The target is a DUF192 domain-containing protein from Actinomycetes, possibly just one domain of it.

Target sequence: MARWRDGHGTLTVHRPGGEVCVPVELAVSYRARTRGLLGRDAVQGALLLSPAASVHTFGMRMAIDVAYLDRSLRVLAVRTMAPGRLGLPRLRSRHVLEAGAGVMAGWGLVAGVSVSVG

Starting minibinder sequence: FAIFGGGEDYGLLDNMSEAEIDRVLNAMVDDASEIESEALAERLARRFLRSALGGIKDEAARSRRVDELLSTFLRRLRARKAAAQ

The predicted pose of the binder on its target:
């Protein structure tokens, strides 16, 4: 396992106009990763799933934004997922971020942007 | 919910009804519709299905169930792409 543990930290988005910092929950254990945002009607900040190559939203009550990250924490893609959907695994994805639907655009999370977790 | 994070078998389908599994197959087709290579889509779907059926411990039975669901997935994917032409 990488040096991360289940818990809380800060996600920093390294966008061209400056950094945006948001709270992040870390889900790295098998149990945390398989629970995800299940049972939540709202989410504040981001949830980082690591390792992860894709996600599903079966059992979700809300749409979410999903960012796929490569091994260097660079954003490969950002998608909004309705409940009852799934993504097949992406070959380059090693981590996934989840957040409330429509939120990631406000943080500047777009393909090509890098993030860090502290 | 993470999928395929560390090579774990997630068992997603182990407790689903046939109707729920059918919805998952349709979701797989929706996601795969943008993948040009059918061979790639098949490989990714097979990886997903093997993990999702982790509760079937008999490898022969697991393989048969994977092949059955994968056959349905591929048939629907091909129909989806034909309709888009």
């Amino acid at each position: 396992m990488a040096r991360w543990r289940d818990g809380h930290g800060t996600l920093t988005v390294h966008r061209p106009g400056g950094e945006v910092c948001v709270p992040v929950e870390l889900a790295v254990s098998y149990r945390a990763r398989t629970r995800g945002l299940l049972g939540r009607d709202a989410v504040q900040g981001a949830l980082l799933l690591s390792p992860a190559a894709s996600v599903h939203t079966f059992g979700m009550r809300m749409a979410i934004d999903v960012a796929y990250l490569d091994r260097s924490l660079r954003v490969l893609a950002v998608r909004t997922m309705a409940p009852g959907r799934l993504g097949l695994p992406r070959l380059r994805s090693r981590h996934v971020l989840e957040a409330g639907a429509g939120v990631m655009a406000g943080w500047g999370l777009v393909a090509g942007v890098s993030v860090s977790v502290g | 919910f993470a999928i395929f994070g560390g090579g774990e078998d997630y068992g997603l389908l182990d407790n689903m009804s046939e109707a729920e599994i059918d919805r998952v197959l349709n979701a797989m087709v929706d996601d795969a519709s943008e993948i040009e290579s059918e061979a790639l889509a098949e490989r990714l779907a097979r990886r997903f299905l093997r993990s999702a059926l982790g509760g079937i411990k008999d490898e022969a039975a697991r393989s048969r169930r994977v092949d059955e669901l994968l056959s349905t997935f591929l048939r629907r994917l091909r129909a989806r792409k034909a309709a888009a032409q």

Every structure and outcome described here comes from computational prediction and scoring of the interface, not from measurement.

## Variant 1: D31→S

The replacement D31→S, in the binder's first helix, leaves predicted affinity about the same. Aspartate rests against the target's L86 and G87 and hydrogen-bonds to the backbone of L88. Serine keeps only the hydrogen bond, suggesting that the charge and extra packing matter little. The parent sequence, the best design so far, keeps D31.

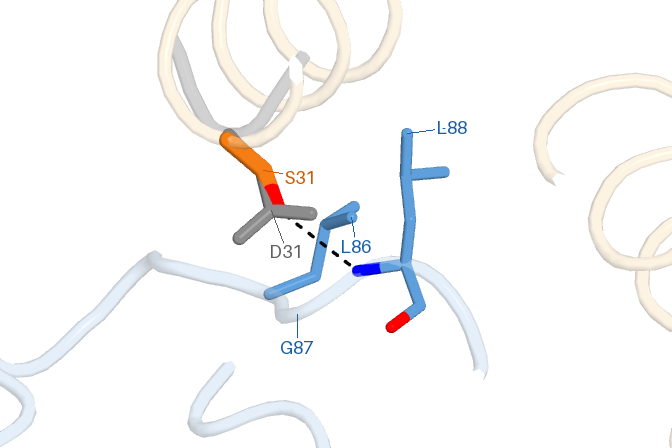
D31→S beside target L86, G87 and L88, with the old side chain gray, the new one orange and target residues blue. These views use one predicted model apiece and draw its polar contacts as dashes; the text goes by what most predictions agree on, which may be fewer bonds.

## Variant 2: Y10→E

With Y10→E in a binder loop, the modelled interface deteriorates. Tyrosine lies against the target's Y30 and T34 and hydrogen-bonds to R33, whereas the variant cannot be placed confidently. Glutamate could in principle pair with arginine, but probably cannot replace the ring's broad surface. Y10 stays.

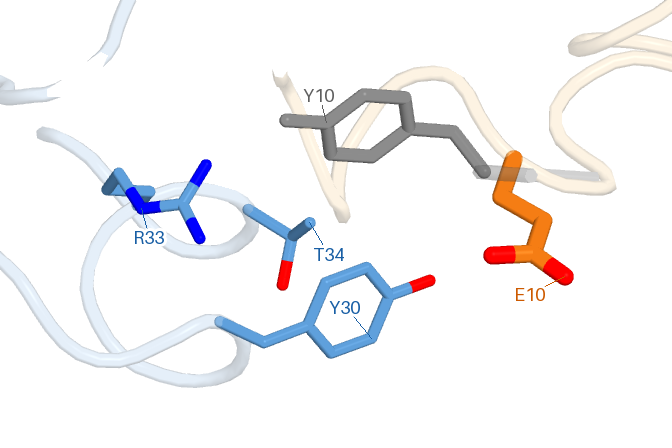
Y10→E laid onto the parent's pose, with target Y30, R33 and T34.

## Variant 3: L12→K

L12→K, in the same loop, is predicted to impair binding. Leucine touches the target's H56, and with lysine no reliable binding arrangement emerges. A flexible, charged side chain may be a poor cover for the histidine ring, and the parent keeps leucine.

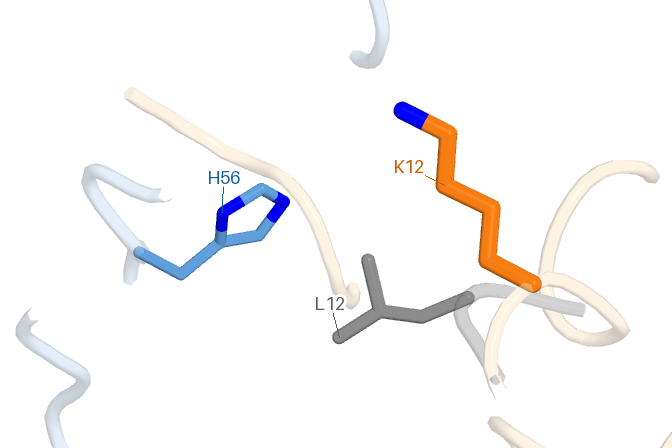
L12→K laid onto the parent's pose, with target H56.

## Variant 4: A45→L

The A45→L variant is expected to be a weaker binder. This alanine in the second helix only grazes the target's L88. Leucine might fill space there, but the complex becomes uncertain, perhaps because the larger side chain crowds its neighbours. Alanine is retained.

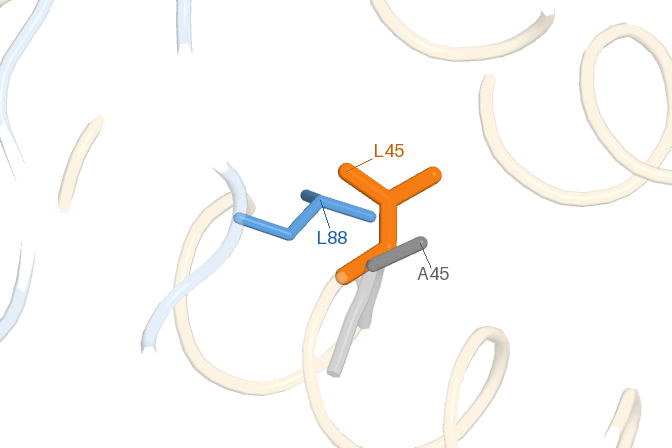
A45→L laid onto the parent's pose, with target L88.

## Variant 5: V24→T

Predicted affinity is lower with V24→T. Valine, in the first helix, sits against the target's F58, while the threonine variant has no dependable placement. The two side chains are similar in shape, so the likely cost is putting a hydroxyl in a nonpolar contact. The replacement is dropped.

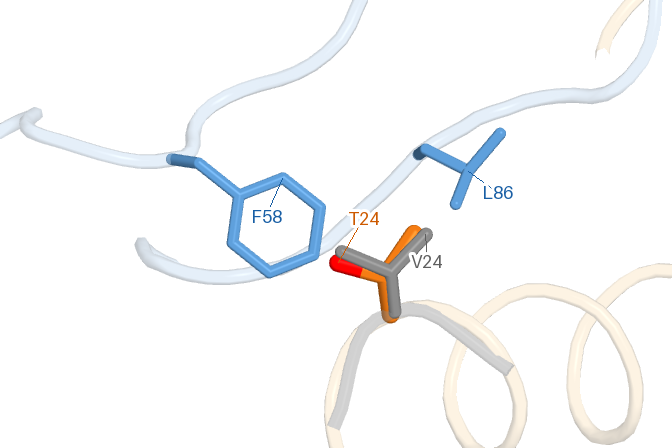
V24→T laid onto the parent's pose, with target F58 and L86.

## Variant 6: G5→M

G5→M is inferior by the score and is discarded. The glycine follows the binder's first strand and brushes the target's P51, A52 and A53. With methionine, the model cannot settle on a complex. The loop may need glycine's small size or its freedom to adopt unusual backbone angles.

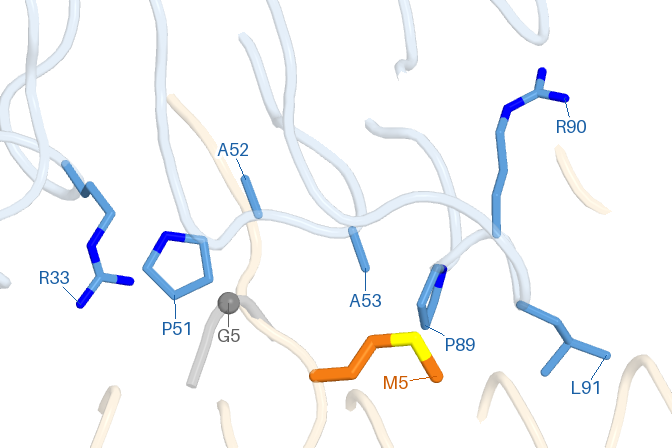
G5→M laid onto the parent's pose, with target R33, P51–A53 and P89–L91.

## Variant 7: F48→L

F48→L, in the second helix, scores about level with the parent sequence. Phenylalanine meets the target's L86 and L88, and leucine preserves its hydrophobic character. However, the variant's position on the target is uncertain, so the tie is weak evidence that the two are interchangeable. F48 remains.

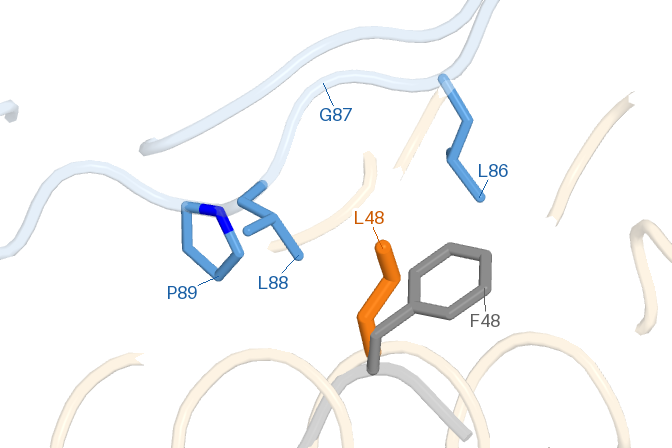
F48→L with target L86, G87, L88 and P89.

## Variant 8: V24→H

The modelled interface deteriorates with V24→H. Valine's contact with the target's F58 again gives way to an unresolved complex. Histidine and threonine differ in size but are both more polar than valine, which suggests that this site prefers a nonpolar side chain. The parent is unchanged.

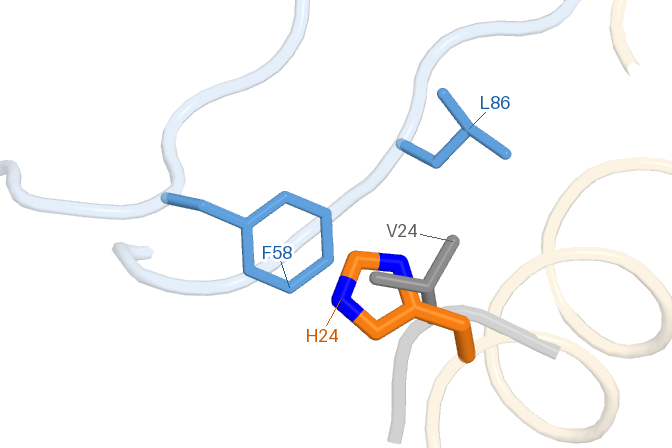
V24→H with target F58 and L86.

## Variant 9: E8→Q

E8→Q makes little difference to predicted binding. The loop glutamate forms a salt bridge with the target's R33, and neutral glutamine simply rests against it. The binder shifts, its F1 losing contact with target T34 and its A2 losing both packing and a backbone hydrogen bond with R33. The contacts do not explain why these losses cost so little. E8 is kept.

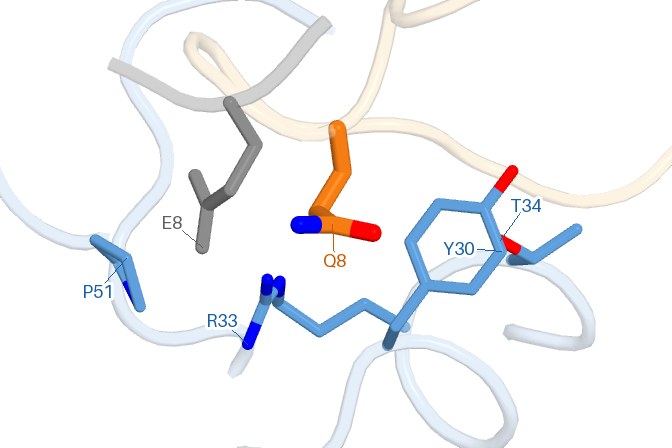
E8→Q with the old binder laid onto the new pose, showing target Y30, R33, T34 and P51.

## Variant 10: F4→Y

F4→Y, in the first strand, is predicted to improve binding. Phenylalanine touches the target's P89, while tyrosine lies against A53 and makes a backbone hydrogen bond with it. The binder's I3 loses its own bond to A53, and its D31 gains packing against target L88. No bond from the new hydroxyl to the target appears, so the benefit may come from reseating the strand. This variant becomes the parent sequence.

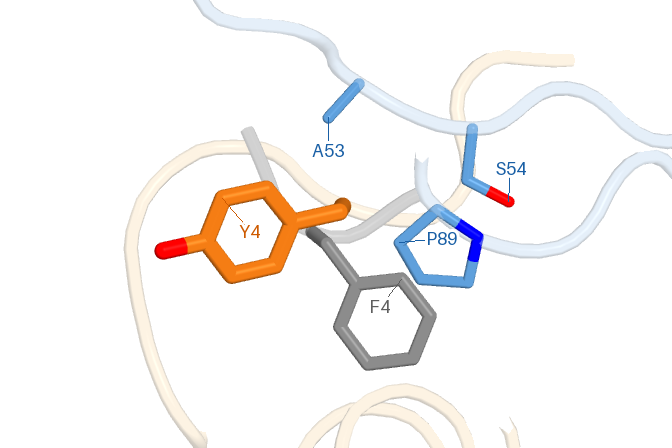
F4→Y with target A53, S54 and P89.

## Variant 11: F1→R

Predicted affinity is far lower with F1→R. The binder's first residue nestles against the target's T34, L38 and H56, and pairs with H56 through a backbone hydrogen bond. Arginine leaves no trustworthy model of the complex, plausibly because a charge is costly in a site suited to hydrophobic packing. It is not adopted.

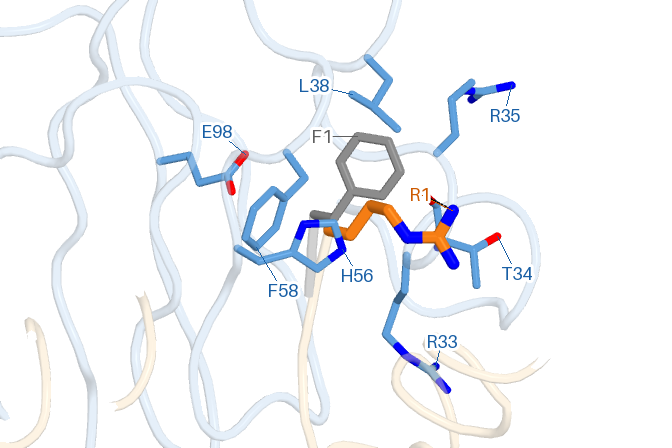
F1→R with target R33, T34, R35, L38, H56, F58 and E98.

## Variant 12: D30→R

The D30→R variant is expected to be a much weaker binder and is set aside. Aspartate, in the first helix, makes only glancing contact with the target's R85, yet the variant cannot be positioned with confidence. Repulsion between two arginines is a reasonable guess, though so slight a contact does not establish the cause.

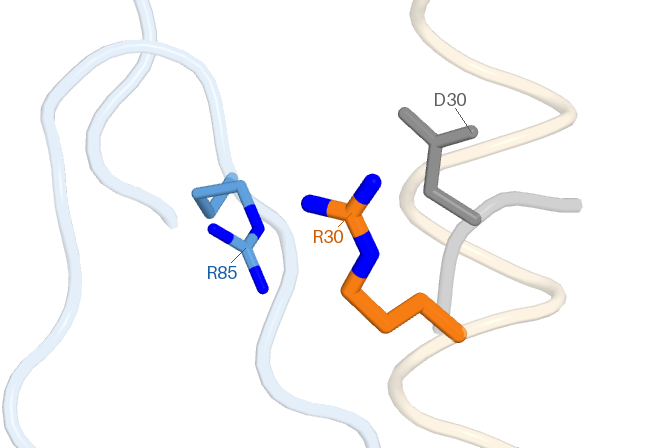
D30→R with target R85.

## Variant 13: I3→A

With I3→A, the modelled interface improves greatly. Isoleucine contacts the target's S54, V55, H56 and L86. Alanine gives up L86 but keeps the others, along with the backbone hydrogen bond to S54.

Elsewhere, the binder's Y4 gains a backbone bond to target S54, its Y10 gains a hydrogen bond to R33, and its R47 moves from P89 to L91. A smaller side chain may let the binder's strand settle more snugly against the target's. A3 joins Y4 in the parent sequence.

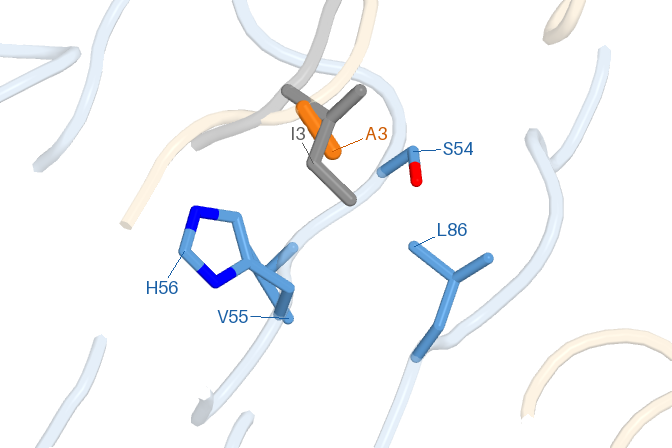
I3→A with target S54, V55, H56 and L86.

## Variant 14: G6→F

G6→F is far inferior by the score. Glycine scarcely reaches the target's P51, whereas phenylalanine packs against A53. But the binder's F1 loses its backbone hydrogen bond to target E98, and its A2 loses its backbone bond and packing with R33. Bulk in this loop seems to disturb the strand before it, outweighing the new contact. Glycine stays.

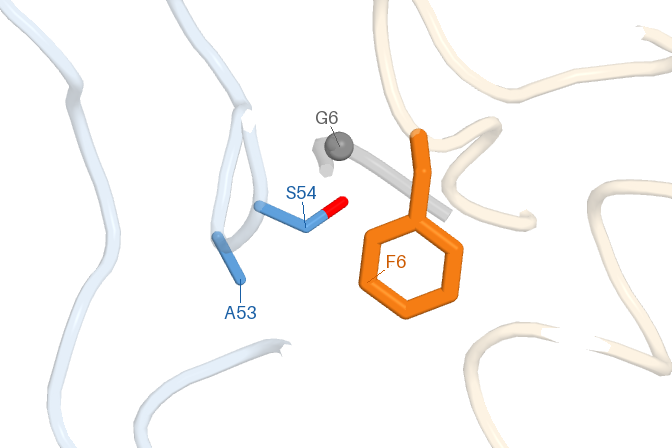
G6→F with the old binder laid onto the new pose, showing target A53 and S54.

## Variant 15: F1→I

The F1→I variant is expected to be a stronger binder. In the current parent, phenylalanine contacts the target's R35, L38, H56 and M60, and its backbone hydrogen-bonds to H56 and E98. Isoleucine keeps all of these and adds T34, while the binder's L44 picks up target P89. The site apparently needs no aromatic ring, and a branched hydrophobic side chain may fit it better. I1 is carried forward.

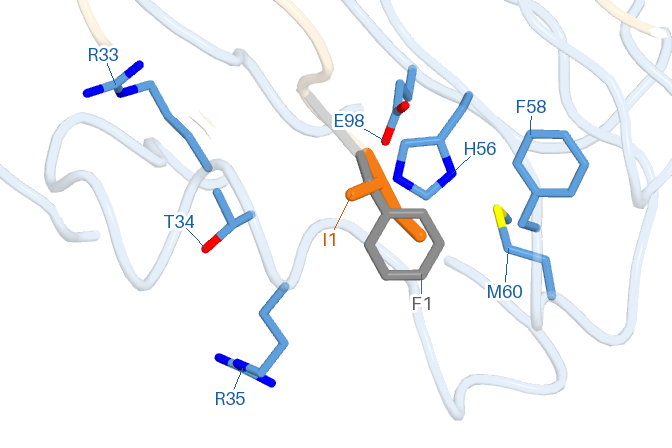
F1→I with target R33, T34, R35, H56, F58, M60 and E98.

## Variant 16: I1→E

I1→E is predicted to impair binding severely. Glutamate trades isoleucine's packing and backbone bonds for a salt bridge with the target's R35. The binder shifts, and its A2 and A3 lose their backbone bonds to target R33 and S54.

New contacts form, including a hydrogen bond from binder D9 to target S54 and a salt bridge from binder D31 to target R90, but they do not compensate. Both charges have now fared badly at position 1, pointing to a need for hydrophobic packing. The parent keeps I1.

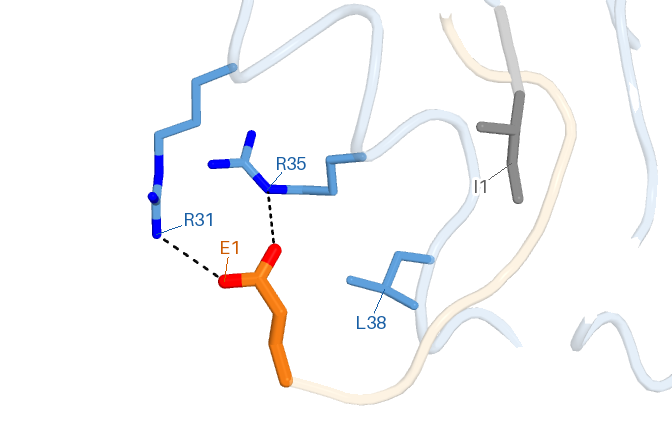
I1→E with the old binder laid onto the new pose, showing target R31, R35 and L38.

## Variant 17: L44→F

Predicted affinity falls sharply with L44→F. Leucine, in the second helix, fits against the target's P89 and L91, while the variant yields no convincing complex. Both side chains are hydrophobic, so the problem is probably the larger, rigid ring. L44 is retained.

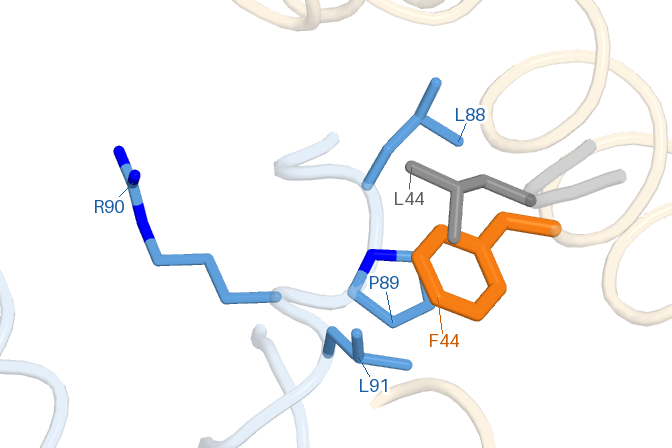
L44→F with target L88, P89, R90 and L91.

## What the target asks of a binder

The best design is variant 15, which combines F1→I, I3→A and F4→Y. It is far superior to the starting design by the score, and its interface is predicted with confidence.

Final sequence: IAAYGGGEDYGLLDNMSEAEIDRVLNAMVDDASEIESEALAERLARRFLRSALGGIKDEAARSRRVDELLSTFLRRLRARKAAAQ

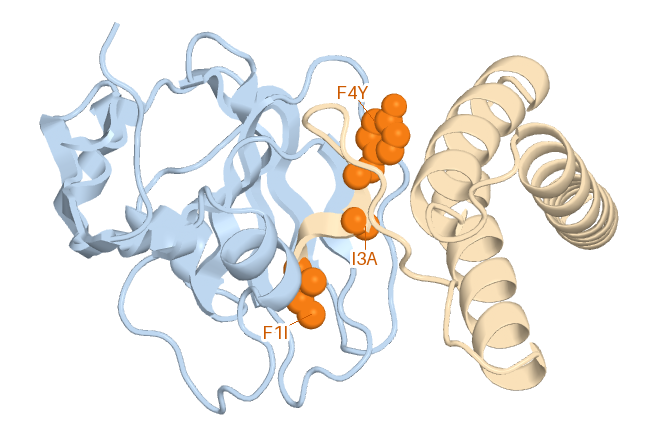
The whole final complex, with the target pale blue, the binder pale orange and side chains that differ from the start as orange spheres.

The predictions favor a binder whose first four residues form a strand held by backbone hydrogen bonds to the target's R33, A53, S54, H56 and E98. Position 1 does best with a hydrophobic side chain, isoleucine over phenylalanine, against target T34, R35, L38, H56 and M60. Position 3 favors small alanine over isoleucine, and position 4 favors tyrosine beside target A53 and P89.

In the following loop, the models prefer glycines at positions 5 and 6, aromatic Y10 against target Y30 and T34, and nonpolar L12 against H56. The binder's helices supply hydrophobic cover, with V24 and A27 on target F58, and M28, L44 and F48 across the patch formed by L86, L88, P89 and L91. The charges on binder E8 and D31 appear dispensable.

The modelled results argue against either charge at binder position 1, polar replacements at 12 and 24, glutamate at 10, arginine at 30, and added bulk at 5, 6, 44 or 45. They also suggest that a new side-chain contact is a poor trade if it costs the strand its backbone hydrogen bonds.